# Design review: a minibinder against an acyl-CoA thioester hydrolase

The target is an acyl-CoA thioester hydrolase from Cytophagales; the sequence used may be one domain of it.

Target sequence: MYSYDTHIRVRYAETDQMGYVYHGNYAAYFEVARTEAFRQLGIRYKDLEADGVGMPVGEIRTRFRRPARYDDLLTVRLLLRQPPEGSRILFEYEIRNEADELLTEGHTLMVFVSMATGRPGAIPADIQAKLAPYFTDDETAGPLTPPKAPTDAPAPAAFLK

Starting binder, 92 residues: DPSLEEVARRFAERYAEYLKRQYGLEDEEIPYSFQIVKSDAEDADPSEDGEDKVLVVFEFDLKRELNIRLEFEIERDSEEDLKEELLAQLAQ

Modelled complex:
Amino acid sequence: MYSYDTHIRVRYAETDQMGYVYHGNYAAYFEVARTEAFRQLGIRYKDLEADGVGMPVGEIRTRFRRPARYDDLLTVRLLLRQPPEGSRILFEYEIRNEADELLTEGHTLMVFVSMATGRPGAIPADIQAKLAPYFTDDETAGPLTPPKAPTDAPAPAAFLK
Amino acid sequence: DPSLEEVARRFAERYAEYLKRQYGLEDEEIPYSFQIVKSDAEDADPSEDGEDKVLVVFEFDLKRELNIRLEFEIERDSEEDLKEELLAQLAQ
């Protein structure tokens, strides 16, 4: 399993009149966590695009348990519980405050696409190699994870990162 | 005093408009749905209605390119707190 923690201080502009973070801002917190995790792995989105590979978001799910508040110091934990499969990678997220309360859970389903064709393509081999040490074979037979991400969604456009 | 269903409907309508602005879809309609689901323990604990959870789920379809899903998990006796939270978000 791969895991990476990012810390974000909630700014006033991100909150409503109750001091609660607007629900649309959580997607941005997830994106920060993805960007920092990939950077830690030595992967930059700009370099993927220079190689003709896009990684648009196909699905965002956010489950709210308690609101984040202005001036909270959030720990955004990115989790990759299973290796990438096919053209898809499922990132999961947990957001906690300084009191270690679980405020929010979420996931983003990312799809690797060829920028030349706009269609789903193979996950770059160097990304698989960089993630491989976090997924050890412990002698169990067969697949350890569900075989695929949801198959009913088309390849998403690259207007979200 | 609006019901949770009425507040959720108003939230979904305003959040769809927010998404139009966020994604440059102002000339489009964003299909959406919501549902309010009472979540029981698998044991079917019939005497513990005050401990039941409520899940309010919203889904938004941005033209088949992105699916956005918001889920609010609350204790059943906290519905008024959720209504206040959703109404506060409408003030934006």

The structures described here, and every verdict on binding, came from computation and not from an experiment.

## The loop leading into strand 3

The first design made a single swap in the starting binder, L66M, in the loop just before strand 3. It ranked better than the start and became the template, the best design so far, on which the next was built. L66 had packed against target residues V57, G58, E59, I60 and L160. M66 kept only G58 and I60 from that list. Elsewhere, the binder's Y23 lost its packing on target L160, while Q89 gained a hydrogen bond to the backbone of target V21. Methionine kept the position hydrophobic, but the contacts alone don't explain the gain.

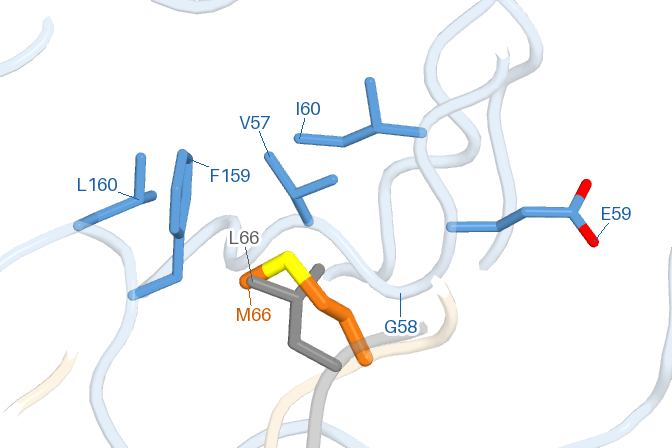
Close-up of L66M, with the old side chain in gray, the new one in orange and target residues V57, G58, E59, I60, F159 and L160 in blue. Throughout, dashed lines are the polar contacts of just the one model drawn; the text follows the consensus of the predictions, so the two can differ.

## The helices against the target's loop and H23–G24

The next design carried A88K, on helix 2. It ranked far worse, so the template stayed as it was, with M66 in place. A88 was a small residue packed against target M18. K88 still touched M18, but the whole binder shifted: M66 lost its packing on target I60, and Q89 lost its hydrogen bonds to the backbone of V21 and H23. The likeliest reason is size, since lysine is much bulkier than alanine and the old placement may not have had room for it.

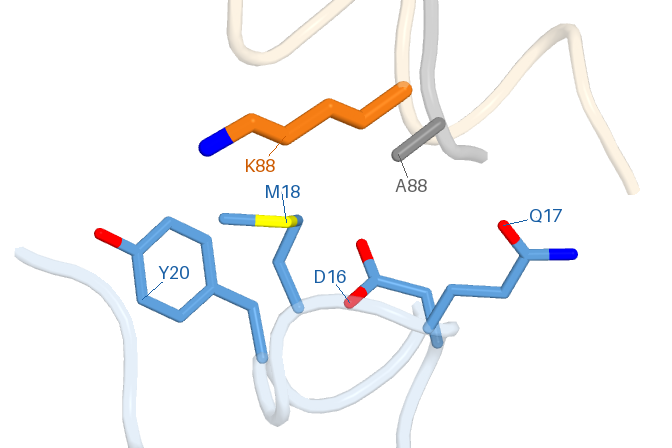
Close-up of A88K, with target residues D16, Q17, M18 and Y20.

On helix 1, Y18F was tried alone. Its predicted affinity was lower than the template's, and it was not kept. Y18 had packed on target G24, and F18 did the same. The swap removed only a hydroxyl, which had no recorded hydrogen bond to the target. Around it, Y15 picked up packing on target H23, and Q89 lost its bond to the V21 backbone. That loss may have contributed, but the contacts give no firm explanation.

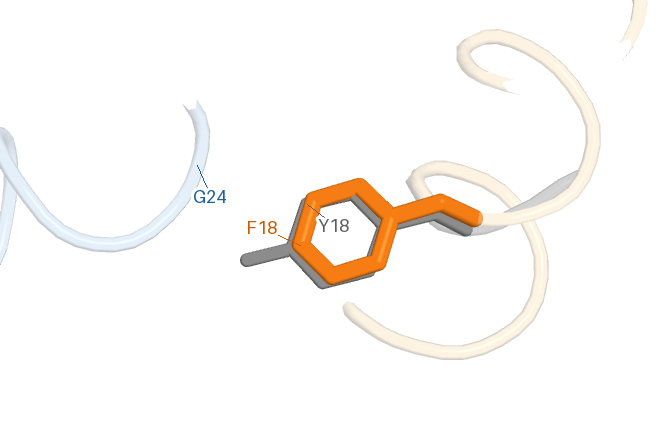
Close-up of Y18F, with target residue G24.

Three swaps then went in together: M66L, N67K and Q89R. The design ranked worse, and the template was unchanged. L66 packed on target V57, G58 and F159 in place of G58 and I60. K67, on strand 3, kept the backbone pairing with target G58 and I60 that N67 had made. On helix 2, Q89 had hydrogen-bonded to the side chains of target D16 and H23 and to the backbone of V21 and H23. R89 kept the bonds to H23's side chain and V21's backbone but lost those to D16 and to H23's backbone. Y15 also lost its packing on target G24, and E85 lost Y20. With three changes at once, the drop can't be assigned to any one of them.

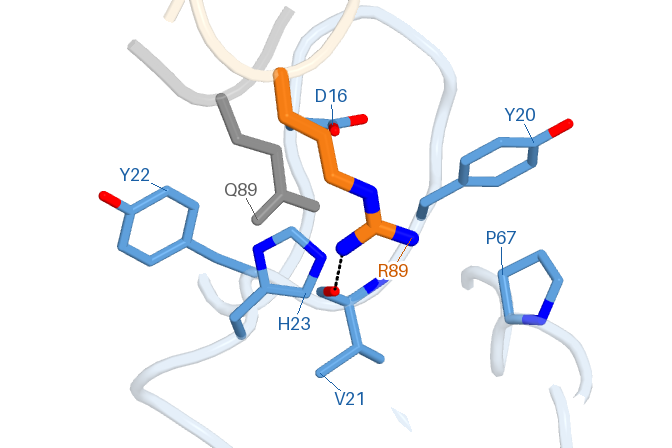
Close-up of Q89R in the three-swap design, with target residues D16, Y20, V21, Y22, H23 and P67.

Q89R was next made alone, and it was predicted to bind far worse than the template, which again stood. R89 formed a salt bridge with target D16, still packed on Y22 and H23, and still hydrogen-bonded to H23's side chain and V21's backbone. What went missing was the bond to the backbone of H23, along with Y15's packing on G24. On paper the new charge pair should have helped. Arginine is longer and charged where glutamine is neutral, and it may simply have suited this crowded spot less well. The result makes Q89R a plausible drag on the three-swap design, without proving it.

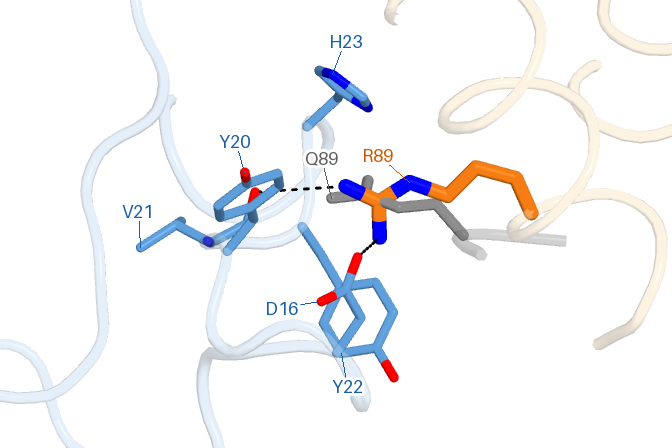
Close-up of Q89R made alone, with target residues D16, Y20, V21, Y22 and H23.

## Strand 3 and the target's arginines

The following design combined E71S on strand 3 with E85Q and Q89I on helix 2. It ranked far worse and was set aside. In the template, E71 formed salt bridges with target R61 and R63 and paired through its backbone with T62 and F64. E85 packed on target Y20 and H23 and hydrogen-bonded to H23, and Q89 made its usual set of hydrogen bonds. The prediction for the new design did not settle on a trustworthy placement, so no replacement contacts can be described. Each swap removed a charge or a hydrogen-bonding group from a side chain that had been using one, which may be why the interface was lost, but their shares can't be separated.

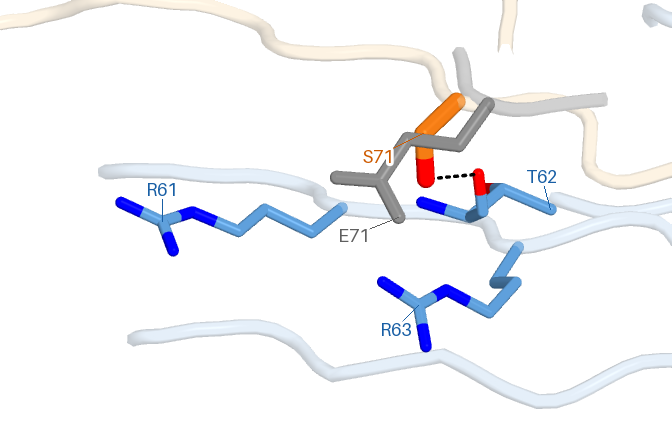
Close-up of E71S, with target residues R61, T62 and R63.

Y15F, on helix 1, was paired with D45E, in a loop. This design ranked worse than the template and was not carried forward. F15 packed on target G24 just as Y15 had. Neither D45 nor E45 held a steady contact with the target. The one recorded loss was again the hydrogen bond from Q89 to the backbone of V21. Nothing here shows which swap was responsible.

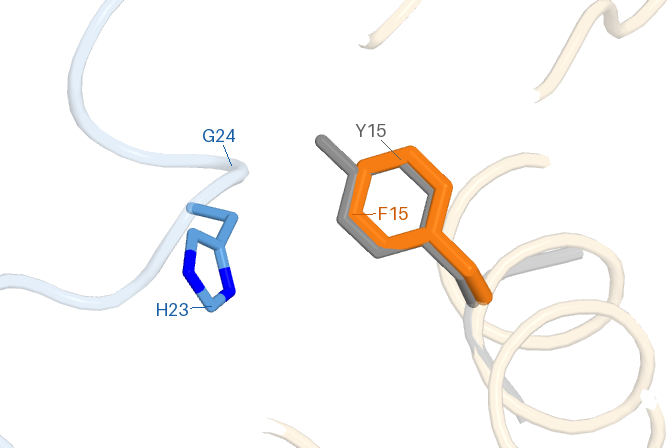
Close-up of Y15F in the design that also carried D45E, with target residues H23 and G24.

F72W, on strand 3, was predicted to bind far worse, leaving the template as before. F72 had packed on both target H23 and F64, and W72 reached only F64. The binder's placement shifted, M66 lost its packing on target G58, and Q89 lost the V21 backbone bond. Both residues are aromatic, so the larger size of tryptophan is the more likely problem.

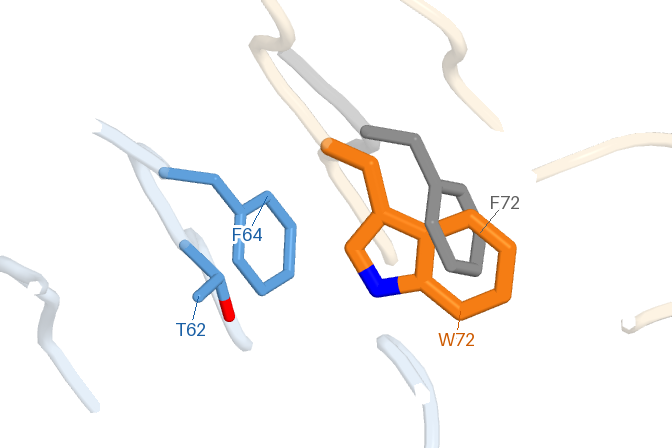
Close-up of F72W, with the old binder laid onto the new pose and target residues T62 and F64.

Two strand positions and one helix position changed together in E71L, E73R and L86I. The outcome was a far lower rank, and none of the three was kept. Both glutamates had faced target arginines: E71 bridged R61 and R63, and E73 bridged R63 and R65. L86, on helix 2, had only a light contact with target H23. No dependable placement was predicted for the new design. Leucine gave up one negative charge and arginine put a positive one among positive neighbors, so repulsion is a reasonable suspect, though L86I came along too.

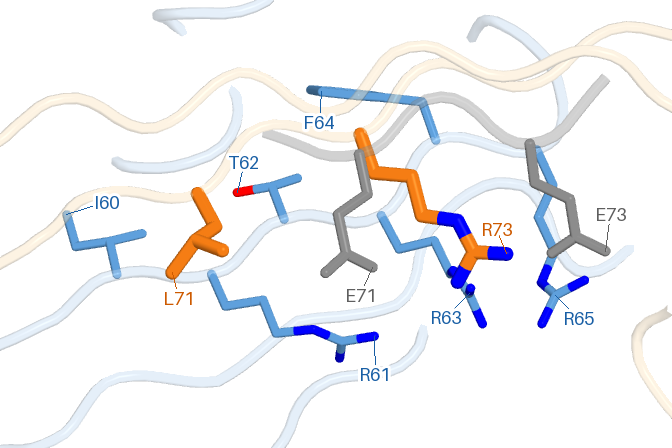
Close-up of E71L and E73R, with the variant laid onto the earlier design's pose and target residues I60, R61, T62, R63, F64 and R65.

## Both helices and the approach to strand 3

F11Q on helix 1 and A88M on helix 2 were made together. The design ranked far worse, and the template held. F11 had packed on target H23, and Q11 kept no steady contact. M88 still packed on target M18, as A88 had. The binder shifted, and Y15 and Y18 both lost target G24 while E85 lost Y20. New packing of E73 on R65 and a hydrogen bond from Q89's own backbone to H23 did not make up for it. The larger side chain at 88 and the lost aromatic at 11 could each have played a part.

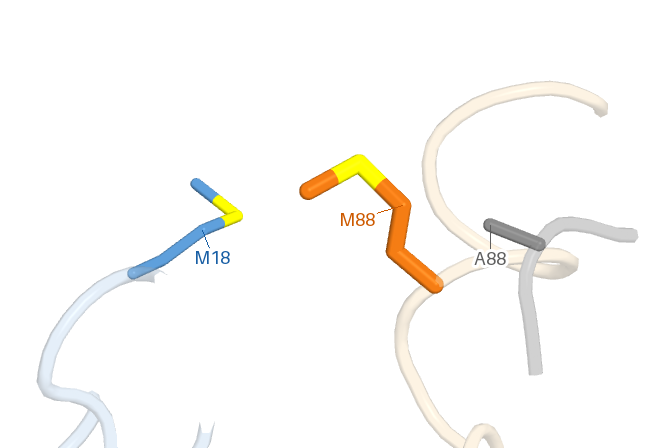
Close-up of A88M, with the old binder laid onto the new pose and target residue M18.

R64M, in the loop before strand 3, was joined with E85F on helix 2. Predicted affinity was far lower, so neither was kept. R64 had only brushed target residues P154 to A157. E85 had packed on target Y20 and H23 and hydrogen-bonded to H23, a bond that a phenylalanine side chain cannot make. That loss may have mattered, but no reliable placement came out of the prediction, and the two swaps can't be told apart.

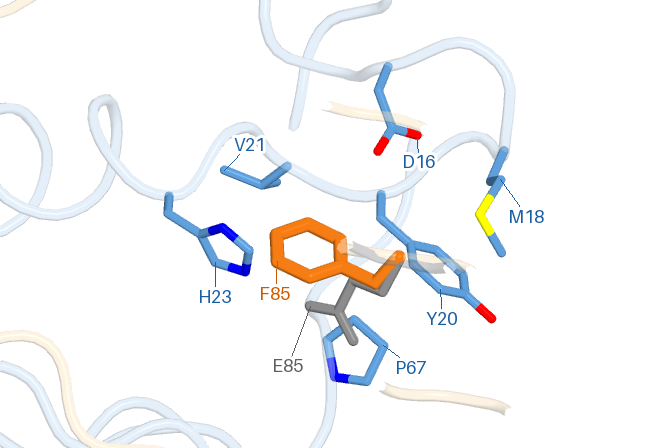
Close-up of E85F, with the variant laid onto the earlier design's pose and target residues D16, M18, Y20, V21, H23 and P67.

E65Q, in the same loop, was combined with E73I on strand 3. This design ranked better, and both swaps joined M66 in the template. E65 had hydrogen-bonded to the backbone of target A158, and Q65 had only slight contact with V57 and G58. E73 gave up its salt bridges with target R63 and R65. I73 packed on R63 instead and kept the backbone pairing with F64. A hydrophobic side chain can lie against the carbon chain of an arginine, which may have offset the lost charge pairs. Which swap brought the gain remains open.

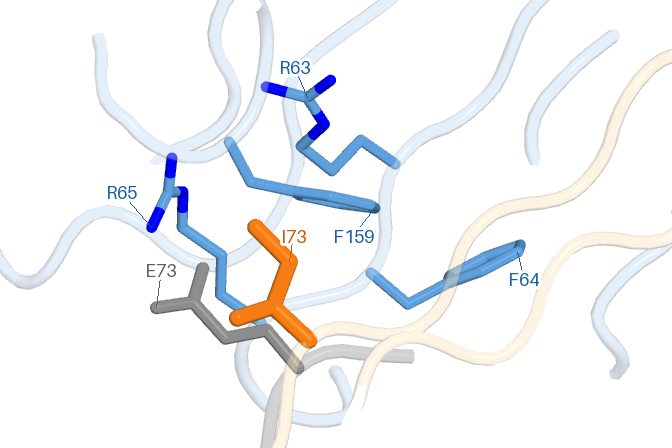
Close-up of E73I, with target residues R63, F64, R65 and F159.

## Helix 1 and its neighbors on the new template

Y15F was made again, this time alone and on the updated template. It ranked level with it, so Y15 stayed. F15 packed on target H23 and G24, where Y15 had packed on G24 only. The tyrosine's hydroxyl had no recorded bond to the target, which fits its removal making little difference. The earlier, poorer result with Y15F came alongside D45E and on a different template, so it doesn't convict D45E.

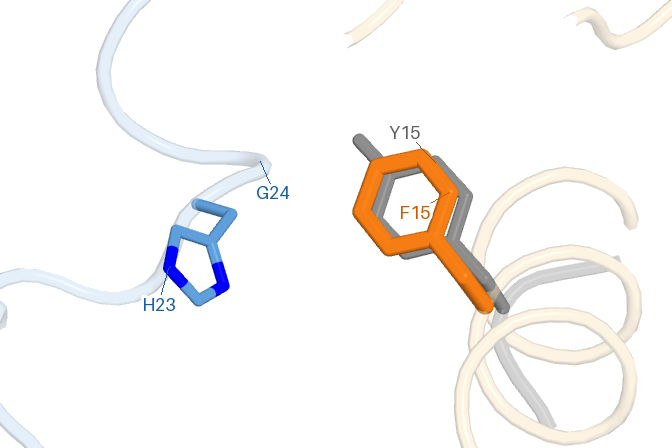
Close-up of Y15F made alone, with target residues H23 and G24.

D45E and Q89R were then tried together. The pair ranked worse than the template and was dropped. Position 45 again had no steady contact. R89 lost every side-chain contact that Q89 had made, leaving only a hydrogen bond from its own backbone to target H23. E85 lost its packing on Y20, and the binder's K53 came close to target R65, a pairing of like charges. Arginine's length and charge again seem a poor match for this site, though D45E can't be ruled out as a contributor.

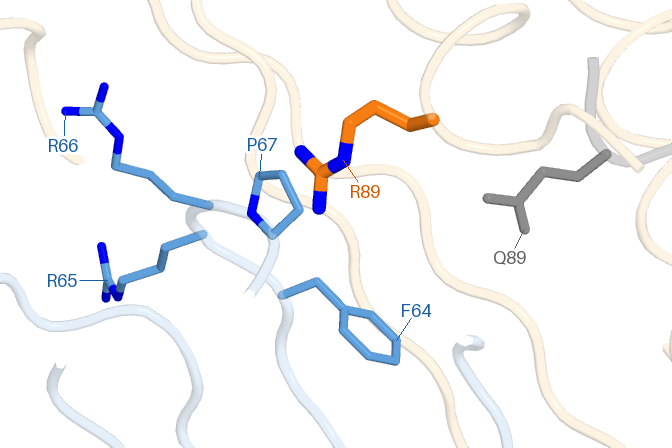
Close-up of Q89R in the design that also carried D45E, with the old binder laid onto the new pose and target residues F64, R65, R66 and P67.

Another design joined F11Y and Y18F on helix 1 with N67K on strand 3. It was predicted to bind better than the template, and all three swaps were kept. Y11 still packed on target H23 and added a hydrogen bond to it, which the hydroxyl of tyrosine makes possible. F18 packed on G24 as before, and K67 kept the backbone pairing with G58 and I60. Q92 gained a hydrogen bond to the backbone of G24, while Q89 lost its bond to H23's side chain. The new bond at 11 is an appealing explanation, but the three swaps were never separated. Y18F had ranked worse alone on an earlier template.

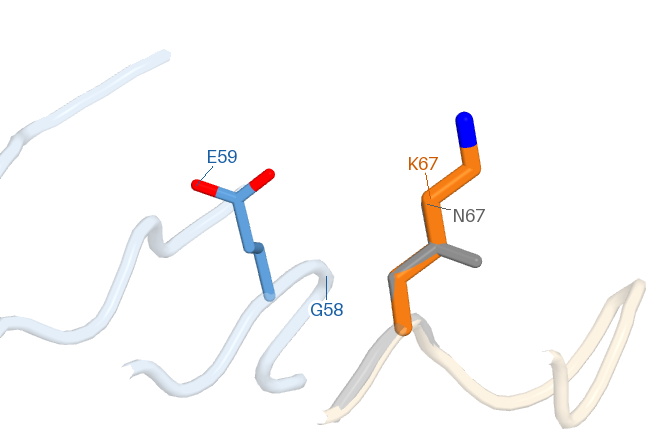
Close-up of N67K, with target residues G58 and E59.

## The assembled interface

That last design was the best overall, ranking far better than the start. It differs from it by F11Y, Y18F, E65Q, L66M, N67K and E73I.

Final binder: DPSLEEVARRYAERYAEFLKRQYGLEDEEIPYSFQIVKSDAEDADPSEDGEDKVLVVFEFDLKRQMKIRLEFIIERDSEEDLKEELLAQLAQ

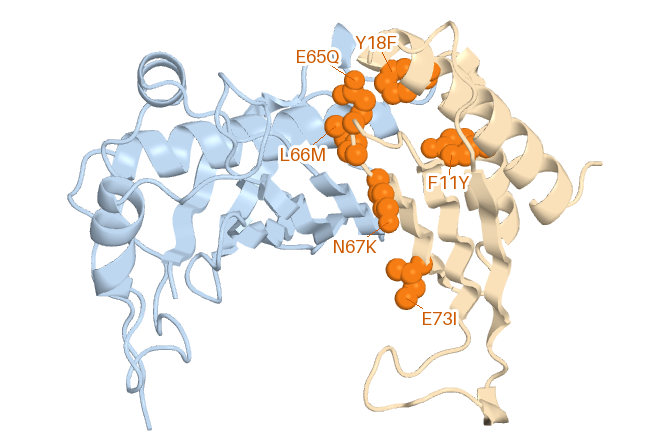
The whole final complex, with the target in pale blue, the binder in pale orange and the side chains that differ from the start shown as orange spheres.

## What this target wants from a binder

The predictions favor a strand that pairs through its backbone with target residues G58 to F64, flanked by two helices that cover H23, G24 and the loop from D16 to Y22.

On the strand, position 71 is best left as glutamate, facing target R61 and R63; both designs that replaced it fell far behind, though always with other swaps. Position 73 is more tolerant: isoleucine appeared in a better design and arginine in a much worse one, so a negative charge seems dispensable there, while a positive one looks risky. Position 72 favors phenylalanine, and tryptophan was clearly worse. Methionine at 66 is supported by a swap made alone. Lysine at 67 is compatible with the strand pairing, but its own effect is unknown.

On helix 1, an aromatic at 11 suits target H23, with tyrosine able to add a hydrogen bond. Position 15 accepts tyrosine or phenylalanine about equally on the later template. Position 18 is less settled, since phenylalanine lost alone but belonged to the best design.

On helix 2, position 88 should stay small beside target M18: lysine alone was far worse, and methionine was too, in company with F11Q. Glutamine at 89 deserves protection, because arginine ranked lower in every design that carried it, even when it gained a salt bridge. Glutamate at 85 is also worth keeping for its contact with H23, although its replacements were tested only in combination.